Researcher: A phenylalanine on a short helix near the start of the target, a HIT family protein, lies against two loops of this nanobody.

The target sequence is: MVSESIFYSFKKFYENEFFFALRDGYPVTPLHTLIVPQRHIISYFELNPVEHQNLFPFLERQKNKILSEDPSVTAFNIGINDGPDAGRSVHHLHIHLIPRRPGDIENPQGGVRGVIPSKQKYTKKDLKK

The starting nanobody is: QVQLQESGGGLVQAGGSLRLSCTTSGFTSSIKLLSWFRQAPGEEREFVGAILVSLGLTDYADSVKGRFTISRDNAKNTFYLQMNSLKTEDTAVYYCAASTSVLGDIDKAEIYDYWGQGTQVTVSS

This is the structural model for those sequences.
Amino acid sequence: MVSESIFYSFKKFYENEFFFALRDGYPVTPLHTLIVPQRHIISYFELNPVEHQNLFPFLERQKNKILSEDPSVTAFNIGINDGPDAGRSVHHLHIHLIPRRPGDIENPQGGVRGVIPSKQKYTKKDLKK
Amino acid sequence: QVQLQESGGGLVQAGGSLRLSCTTSGFTSSIKLLSWFRQAPGEEREFVGAILVSLGLTDYADSVKGRFTISRDNAKNTFYLQMNSLKTEDTAVYYCAASTSVLGDIDKAEIYDYWGQGTQVTVSS
Repeated sequence: MVSESIFYSFKKFYENEFFFALRDGYPVTPLHTLIVPQRHIISYFELNPVEHQNLFPFLERQKNKILSEDPSVTAFNIGINDGPDAGRSVHHLHIHLIPRRPGDIENPQGGVRGVIPSKQKYTKKDLKK
Repeated sequence: QVQLQESGGGLVQAGGSLRLSCTTSGFTSSIKLLSWFRQAPGEEREFVGAILVSLGLTDYADSVKGRFTISRDNAKNTFYLQMNSLKTEDTAVYYCAASTSVLGDIDKAEIYDYWGQGTQVTVSS
């Protein structure tokens, strides 16, 4: 079966046997990176055991490269839009590695909770059970 | 159901610059890939460059890399081709094209479902 993922047409700045890396073209922050498996799978849950074992070292290498390139980076958000209702736009698994820097947003507390913007911060009502 | 309209073509001296626009209308939410192609007289249509709408990834033909830049204004349903350091070899009719697919090779004309009518760019020496 011929792989037709559109990602294969775009510039990769690093790759190995299991994954390749692209810069996001609409970066959330500078050096926003997409990590993509070589195999054309759609969901994070389709990674096989060998791919899973090799993902962490690949991510860590990209994290360290980012920190080397820009010492102002102090944090990361790592995320996957796993499904159309989570906002997947390309049907080939891609992991977002988003560098964060002091002051890049006024109130960063909550982090990935902000996928539902009104839920990023806890309220007194949310704390009562 | 998608319509594309190019504008901004014209006559320009070699070494000059020109900016083409492509305004999209109709069912624009279905567009996944936007591209520019060009065709000189007696030649086949040639890929110039493309942008993946959702992630902003771009790529260009080797003949224009470093001189041409694609950008997009999501609010205006318009994407652009900024052409710098123009050469007489860049003389052609320029077409914008759109695909509703995230599959295939971006430099192949057959993956693009919708085409504009073209705008003439003439580069004089």

How do they meet?

Modeller: The structures and binding effects here may be plausible, but all are computed and none is measured. That phenylalanine is target F10, which shares its helix with I6, F7 and S9. The binder covers it with L52, L57 and D59 from the CDR2 loop and I106 from CDR3, while backbone hydrogen bonds tie both loops to the target. Each round is compared with the parent, meaning the best design so far.

Researcher: Does L52E, in CDR2, reduce the binder's affinity for the target?

Modeller: No, predicted affinity stays about the same, so the parent is unchanged. Glutamate rests against target I6 and F10 as leucine does, though binder L57 loses contact with target D24. The carbon stem of glutamate may supply enough of the packing.

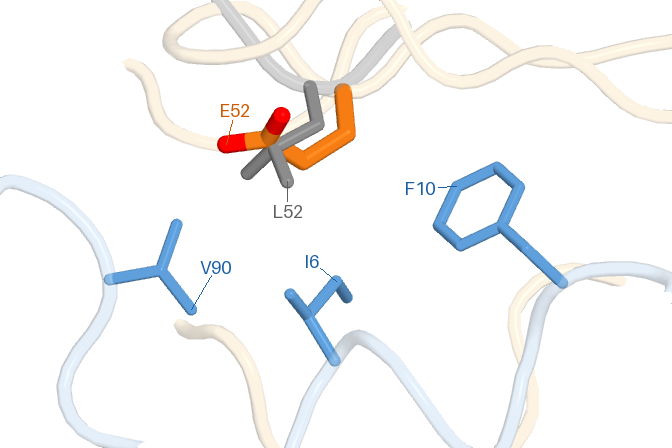
L52E beside target I6, F10 and V90, with the old side chain in gray, the new one in orange and target residues in blue. Dashes in these pictures mark polar contacts in a single prediction; the discussion ignores those that don't recur across predictions.

Researcher: Does the L55Y variant, also in CDR2, bind more tightly than the parent?

Modeller: Yes, it is predicted to bind more tightly, and it becomes the parent. Leucine touches target F7 and pairs its backbone with G25 and Y26. Tyrosine keeps all that, reaches target L34, V90 and H94, and hydrogen-bonds to S89 and H94. Nearby, binder L52 picks up target F7, while binder L57 loses target D24. The ring probably fills space that leucine leaves empty.

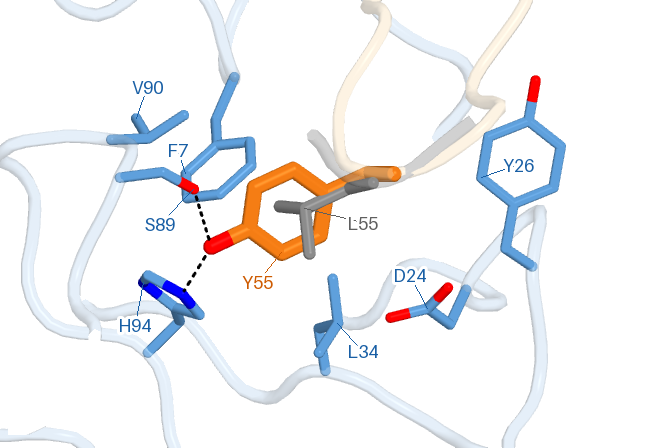
L55Y with target F7, Y26, L34, S89, V90 and H94.

Researcher: What's the likely effect of D59L in CDR2?

Modeller: Likely a loss in binding, so aspartate stays. Both side chains lie against target F10. Leucine might seem the natural partner for an aromatic ring, and the contacts don't explain why it fares worse.

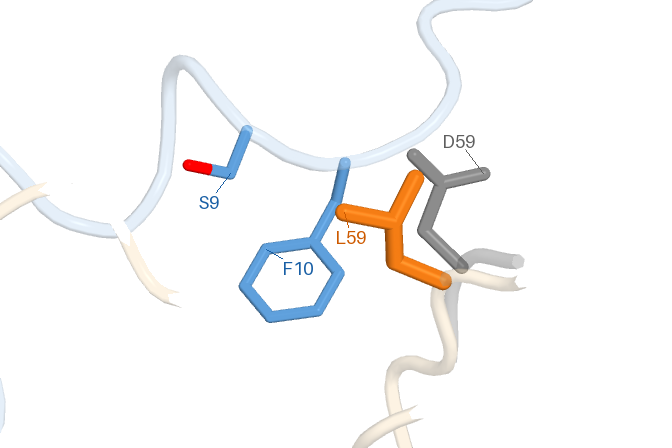
D59L with target S9 and F10.

Researcher: Would V102D, in CDR3, hurt how this binder sticks to the target?

Modeller: No, it is expected to help, and it is carried forward. In the parent, valine makes a backbone hydrogen bond with target I6 and touches V90. Aspartate keeps these, meets target H91, and hydrogen-bonds to its backbone and side chain. Binder K32 also gains a bond to the backbone of target S89, and binder L33 settles against target I6. This target loop seems to offer polar partners that valine's side chain cannot use.

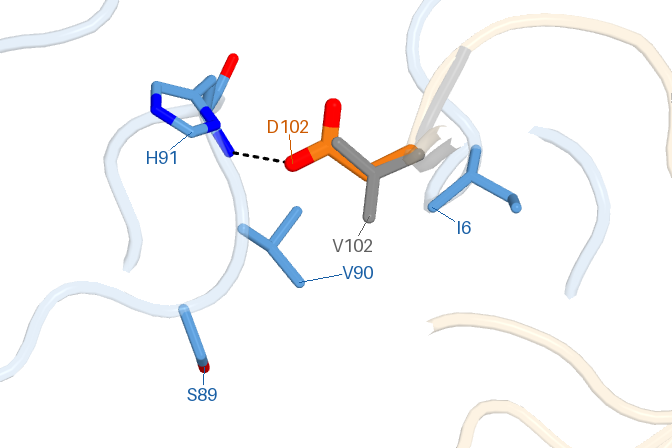
V102D with target I6, S89, V90 and H91.

Researcher: Does I106E, further along CDR3, reduce affinity?

Modeller: Yes, predicted affinity falls sharply, and isoleucine stays. It nestles against target I6, S9 and F10, with its backbone hydrogen-bonded to S9. Glutamate still touches F10 and makes its own bond to S9, but gives up I6 and the original backbone bond. Placing a charge on this largely greasy patch is probably costly.

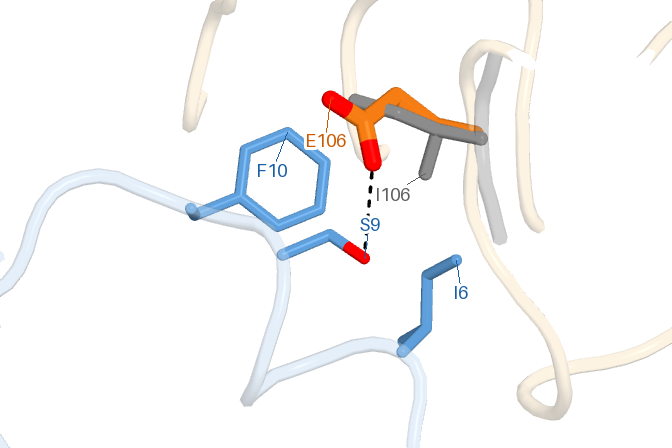
I106E with target I6, S9 and F10.

Researcher: Does the I106Y variant bind more tightly than the parent?

Modeller: No, far less tightly in the prediction, so it is dropped. Tyrosine touches target I6, S9 and F10 just as isoleucine does, but the bond from the binder's backbone to S9 gives way to one aimed at S9's backbone. Together with glutamate, this suggests the spot needs isoleucine's compact, nonpolar shape, and that reaching the same neighbours is not enough.

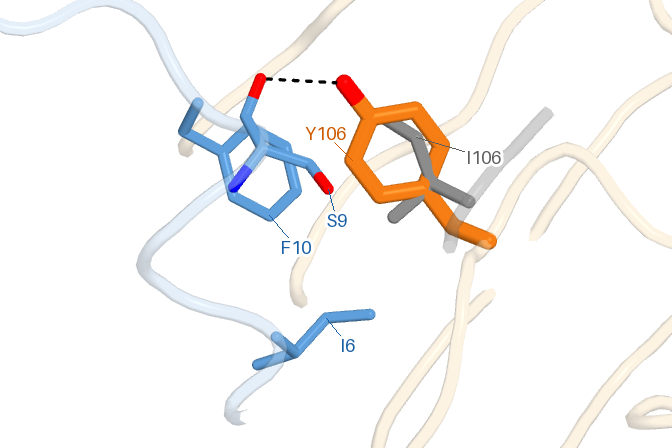
I106Y with target I6, S9 and F10.

Researcher: What's the likely effect of D102T?

Modeller: Likely no real change, and the parent keeps aspartate. Threonine preserves the backbone pairing with target I6, the contact with V90 and the bond to H91's backbone, while losing the packing on H91 and the bond to its side chain. So the negative charge looks dispensable. The bond to H91's backbone, which valine lacks, may be what matters.

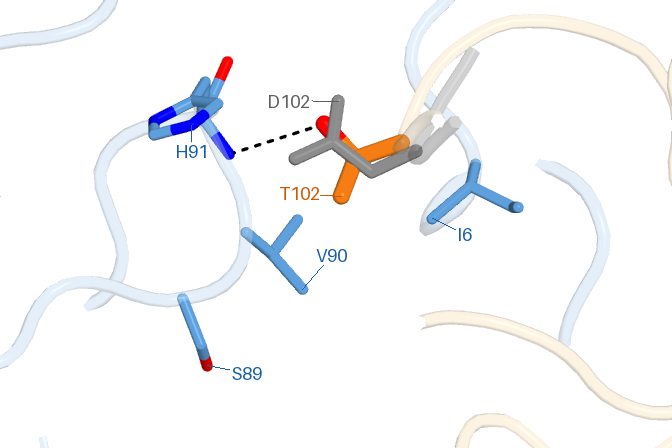
D102T with target I6, S89, V90 and H91.

Researcher: Would L33S, in CDR1, hurt binding?

Modeller: No, likely no real effect, and the parent stands. Leucine leans on target I6, whereas serine makes no lasting contact. Binder L52 and I106 also cover I6, which may make L33's share expendable.

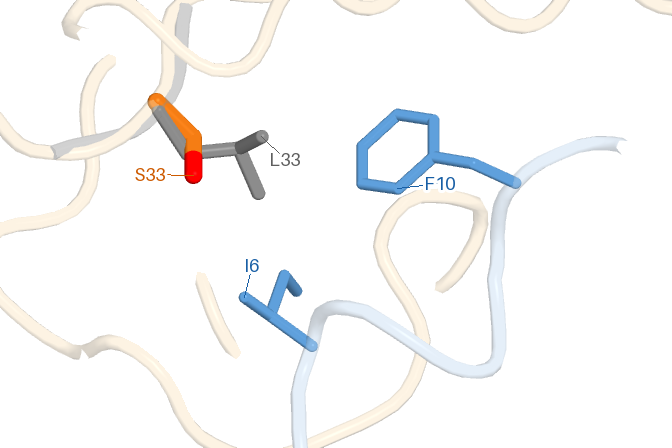
L33S with target I6 and F10.

Researcher: Does L103W, in CDR3, reduce affinity?

Modeller: Yes, it lowers the modelled affinity, so leucine is retained. Leucine sits against target S3. Tryptophan loses that contact and only grazes E4, S5 and I6. The bulky ring apparently finds no snug place along this stretch of the target.

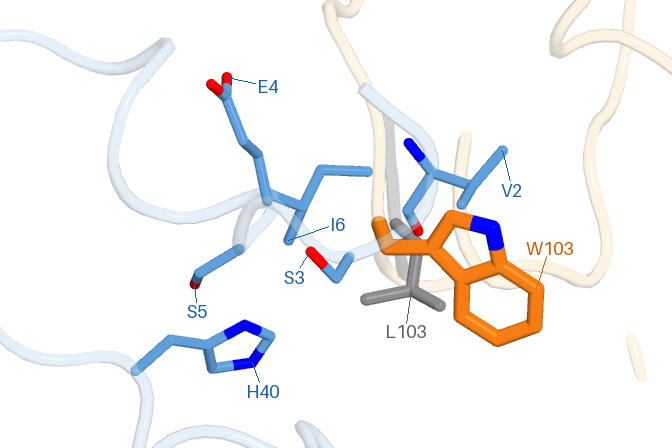
L103W with target S3, E4, S5 and I6.

Researcher: Does the D59Y variant bind more tightly than the parent?

Modeller: No, it is computed to bind less tightly and is set aside. Tyrosine touches target F10 as aspartate does, but binder I106 loses its backbone bond to target S9. That could contribute, though D59L fares worse without any such loss. A small or charged side chain may simply suit this position better than a larger, more hydrophobic one.

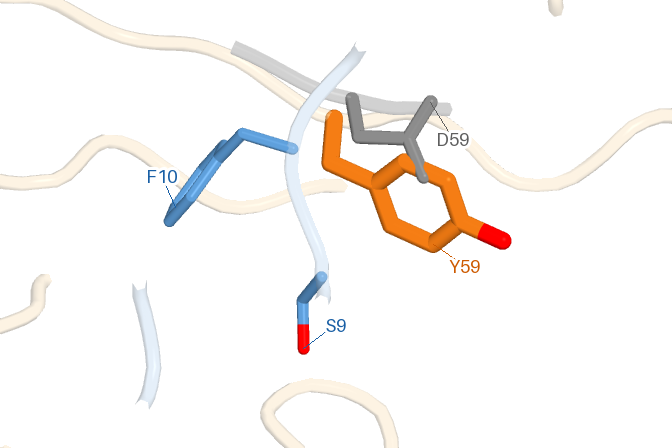
D59Y with target S9 and F10.

Researcher: What's the likely effect of V53E in CDR2?

Modeller: Binding likely stays much as it is, and valine remains. Either residue only brushes target Y26, so the added charge probably has little to gain or disturb.

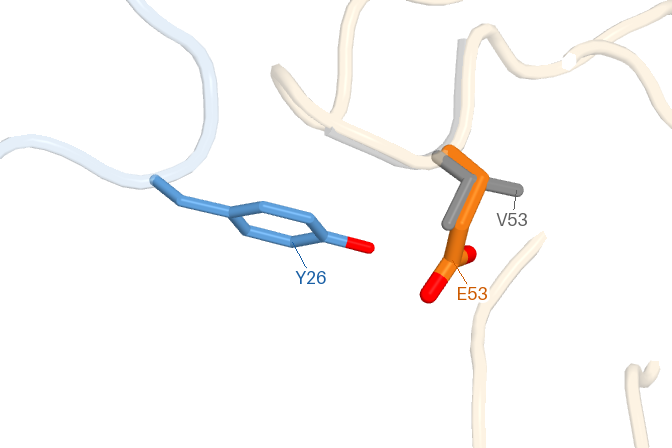
V53E with target Y26.

Researcher: Would Y55F hurt the binder's hold on the target?

Modeller: No, no real effect is predicted, and tyrosine stays. Phenylalanine lacks the hydroxyl, so the hydrogen bonds to target S89 and H94 disappear. Its ring still fits against F7, L34, V90 and H94, and its backbone still pairs with G25 and Y26. This points to ring packing as the main advantage over leucine.

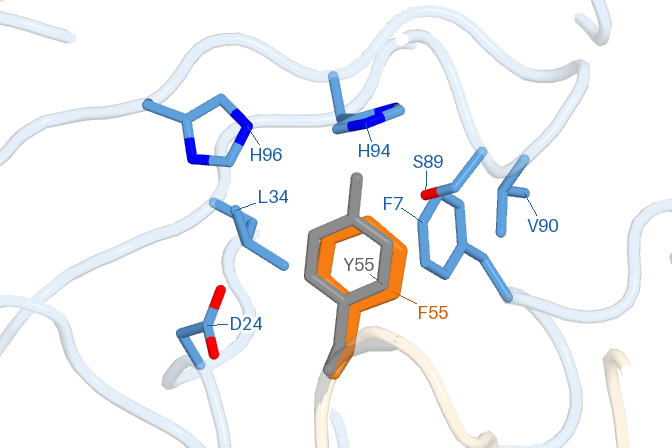
Y55F with target F7, L34, S89, V90 and H94.

Researcher: Does D105S, in CDR3, reduce affinity?

Modeller: No, it raises the predicted affinity, and this variant becomes the parent. Aspartate only skims target S9, serine only skims E4 and S9, and binder D59 loses contact with target F10. Those changes don't account for the gain. Removing a negative charge near target E4 might ease repulsion, but that is an inference.

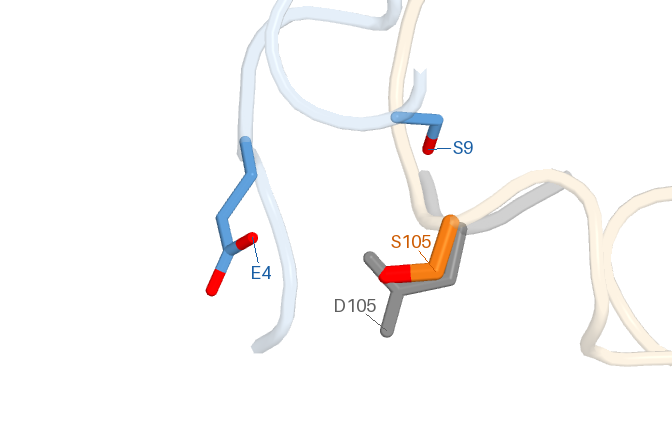
D105S with target E4 and S9.

Researcher: With S105 in place, does the Y55F variant bind more tightly than the parent?

Modeller: No, about as tightly by prediction, so tyrosine is kept again. The ring contacts and backbone pairing persist, the bonds to target S89 and H94 go, and binder L103 gains contact with target S3. The hydroxyl looks optional in this background too.

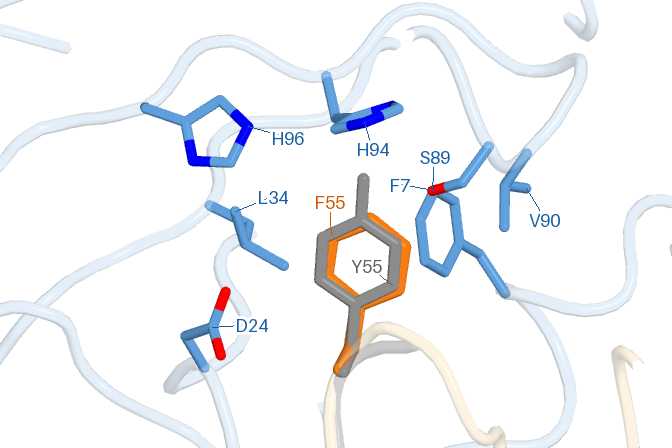
Y55F with target F7, L34, S89, V90, H94 and H96.

Researcher: What's the likely effect of G104R in CDR3?

Modeller: Likely a large loss in binding, so glycine stays. Its backbone pairs with that of target E4. Arginine loses this bond and makes only glancing contact with E4, I6 and S9. Binder I106 also loses its backbone bond to target S9. Binder Y55 gains target H96 and binder D59 regains target F10, but these evidently don't compensate. Having no side chain, glycine probably allows a close approach or a bend that arginine cannot, even with a charge opposite to E4's.

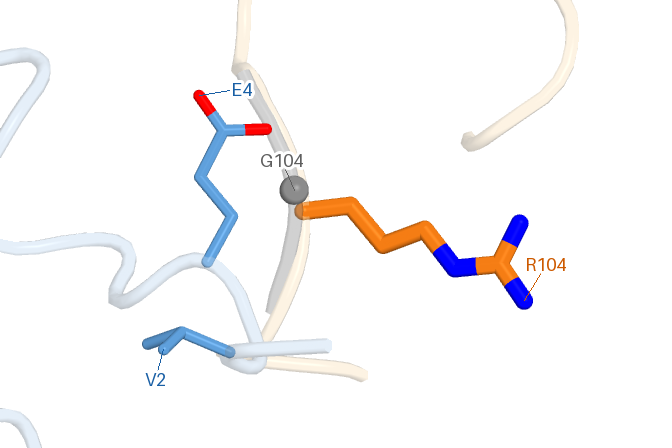
G104R with target V2 and E4.

Researcher: Which design ranks highest overall?

Modeller: The one carrying the mutations L55Y/V102D/D105S. It is predicted to bind far better than the start, and its interface is modelled with confidence.

Its sequence is: QVQLQESGGGLVQAGGSLRLSCTTSGFTSSIKLLSWFRQAPGEEREFVGAILVSYGLTDYADSVKGRFTISRDNAKNTFYLQMNSLKTEDTAVYYCAASTSDLGSIDKAEIYDYWGQGTQVTVSS

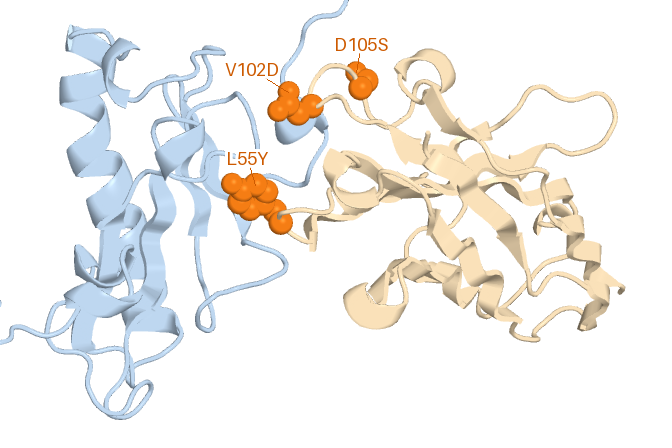
The whole final complex, with the target in pale blue, the binder in pale orange and the side chains of L55Y/V102D/D105S as orange spheres.

Researcher: So what does this target want from a binder?

Modeller: The predictions favor nonpolar cover for target I6, F7 and F10, supplied here chiefly by binder L52, L57 and I106. Position 106 is demanding, with isoleucine far ahead of glutamate or tyrosine, whereas 52 tolerates glutamate. They favor an aromatic ring at binder 55, tyrosine or phenylalanine, to fill the space among target F7, L34, V90 and H94. At binder 102 they favor a small polar residue, aspartate or threonine, that can bond to the backbone of target H91. Glycine at binder 104 preserves the backbone pairing with target E4, and serine is preferred to aspartate at 105.

They argue against arginine at 104, tryptophan at 103, and leucine or tyrosine in place of D59, while binder positions 33 and 53 accept the polar replacements tried. Added bulk is predicted to pay at 55, where it reaches new target surface and leaves the backbone pairing intact, and to cost binding where CDR3 runs along the start of the target chain.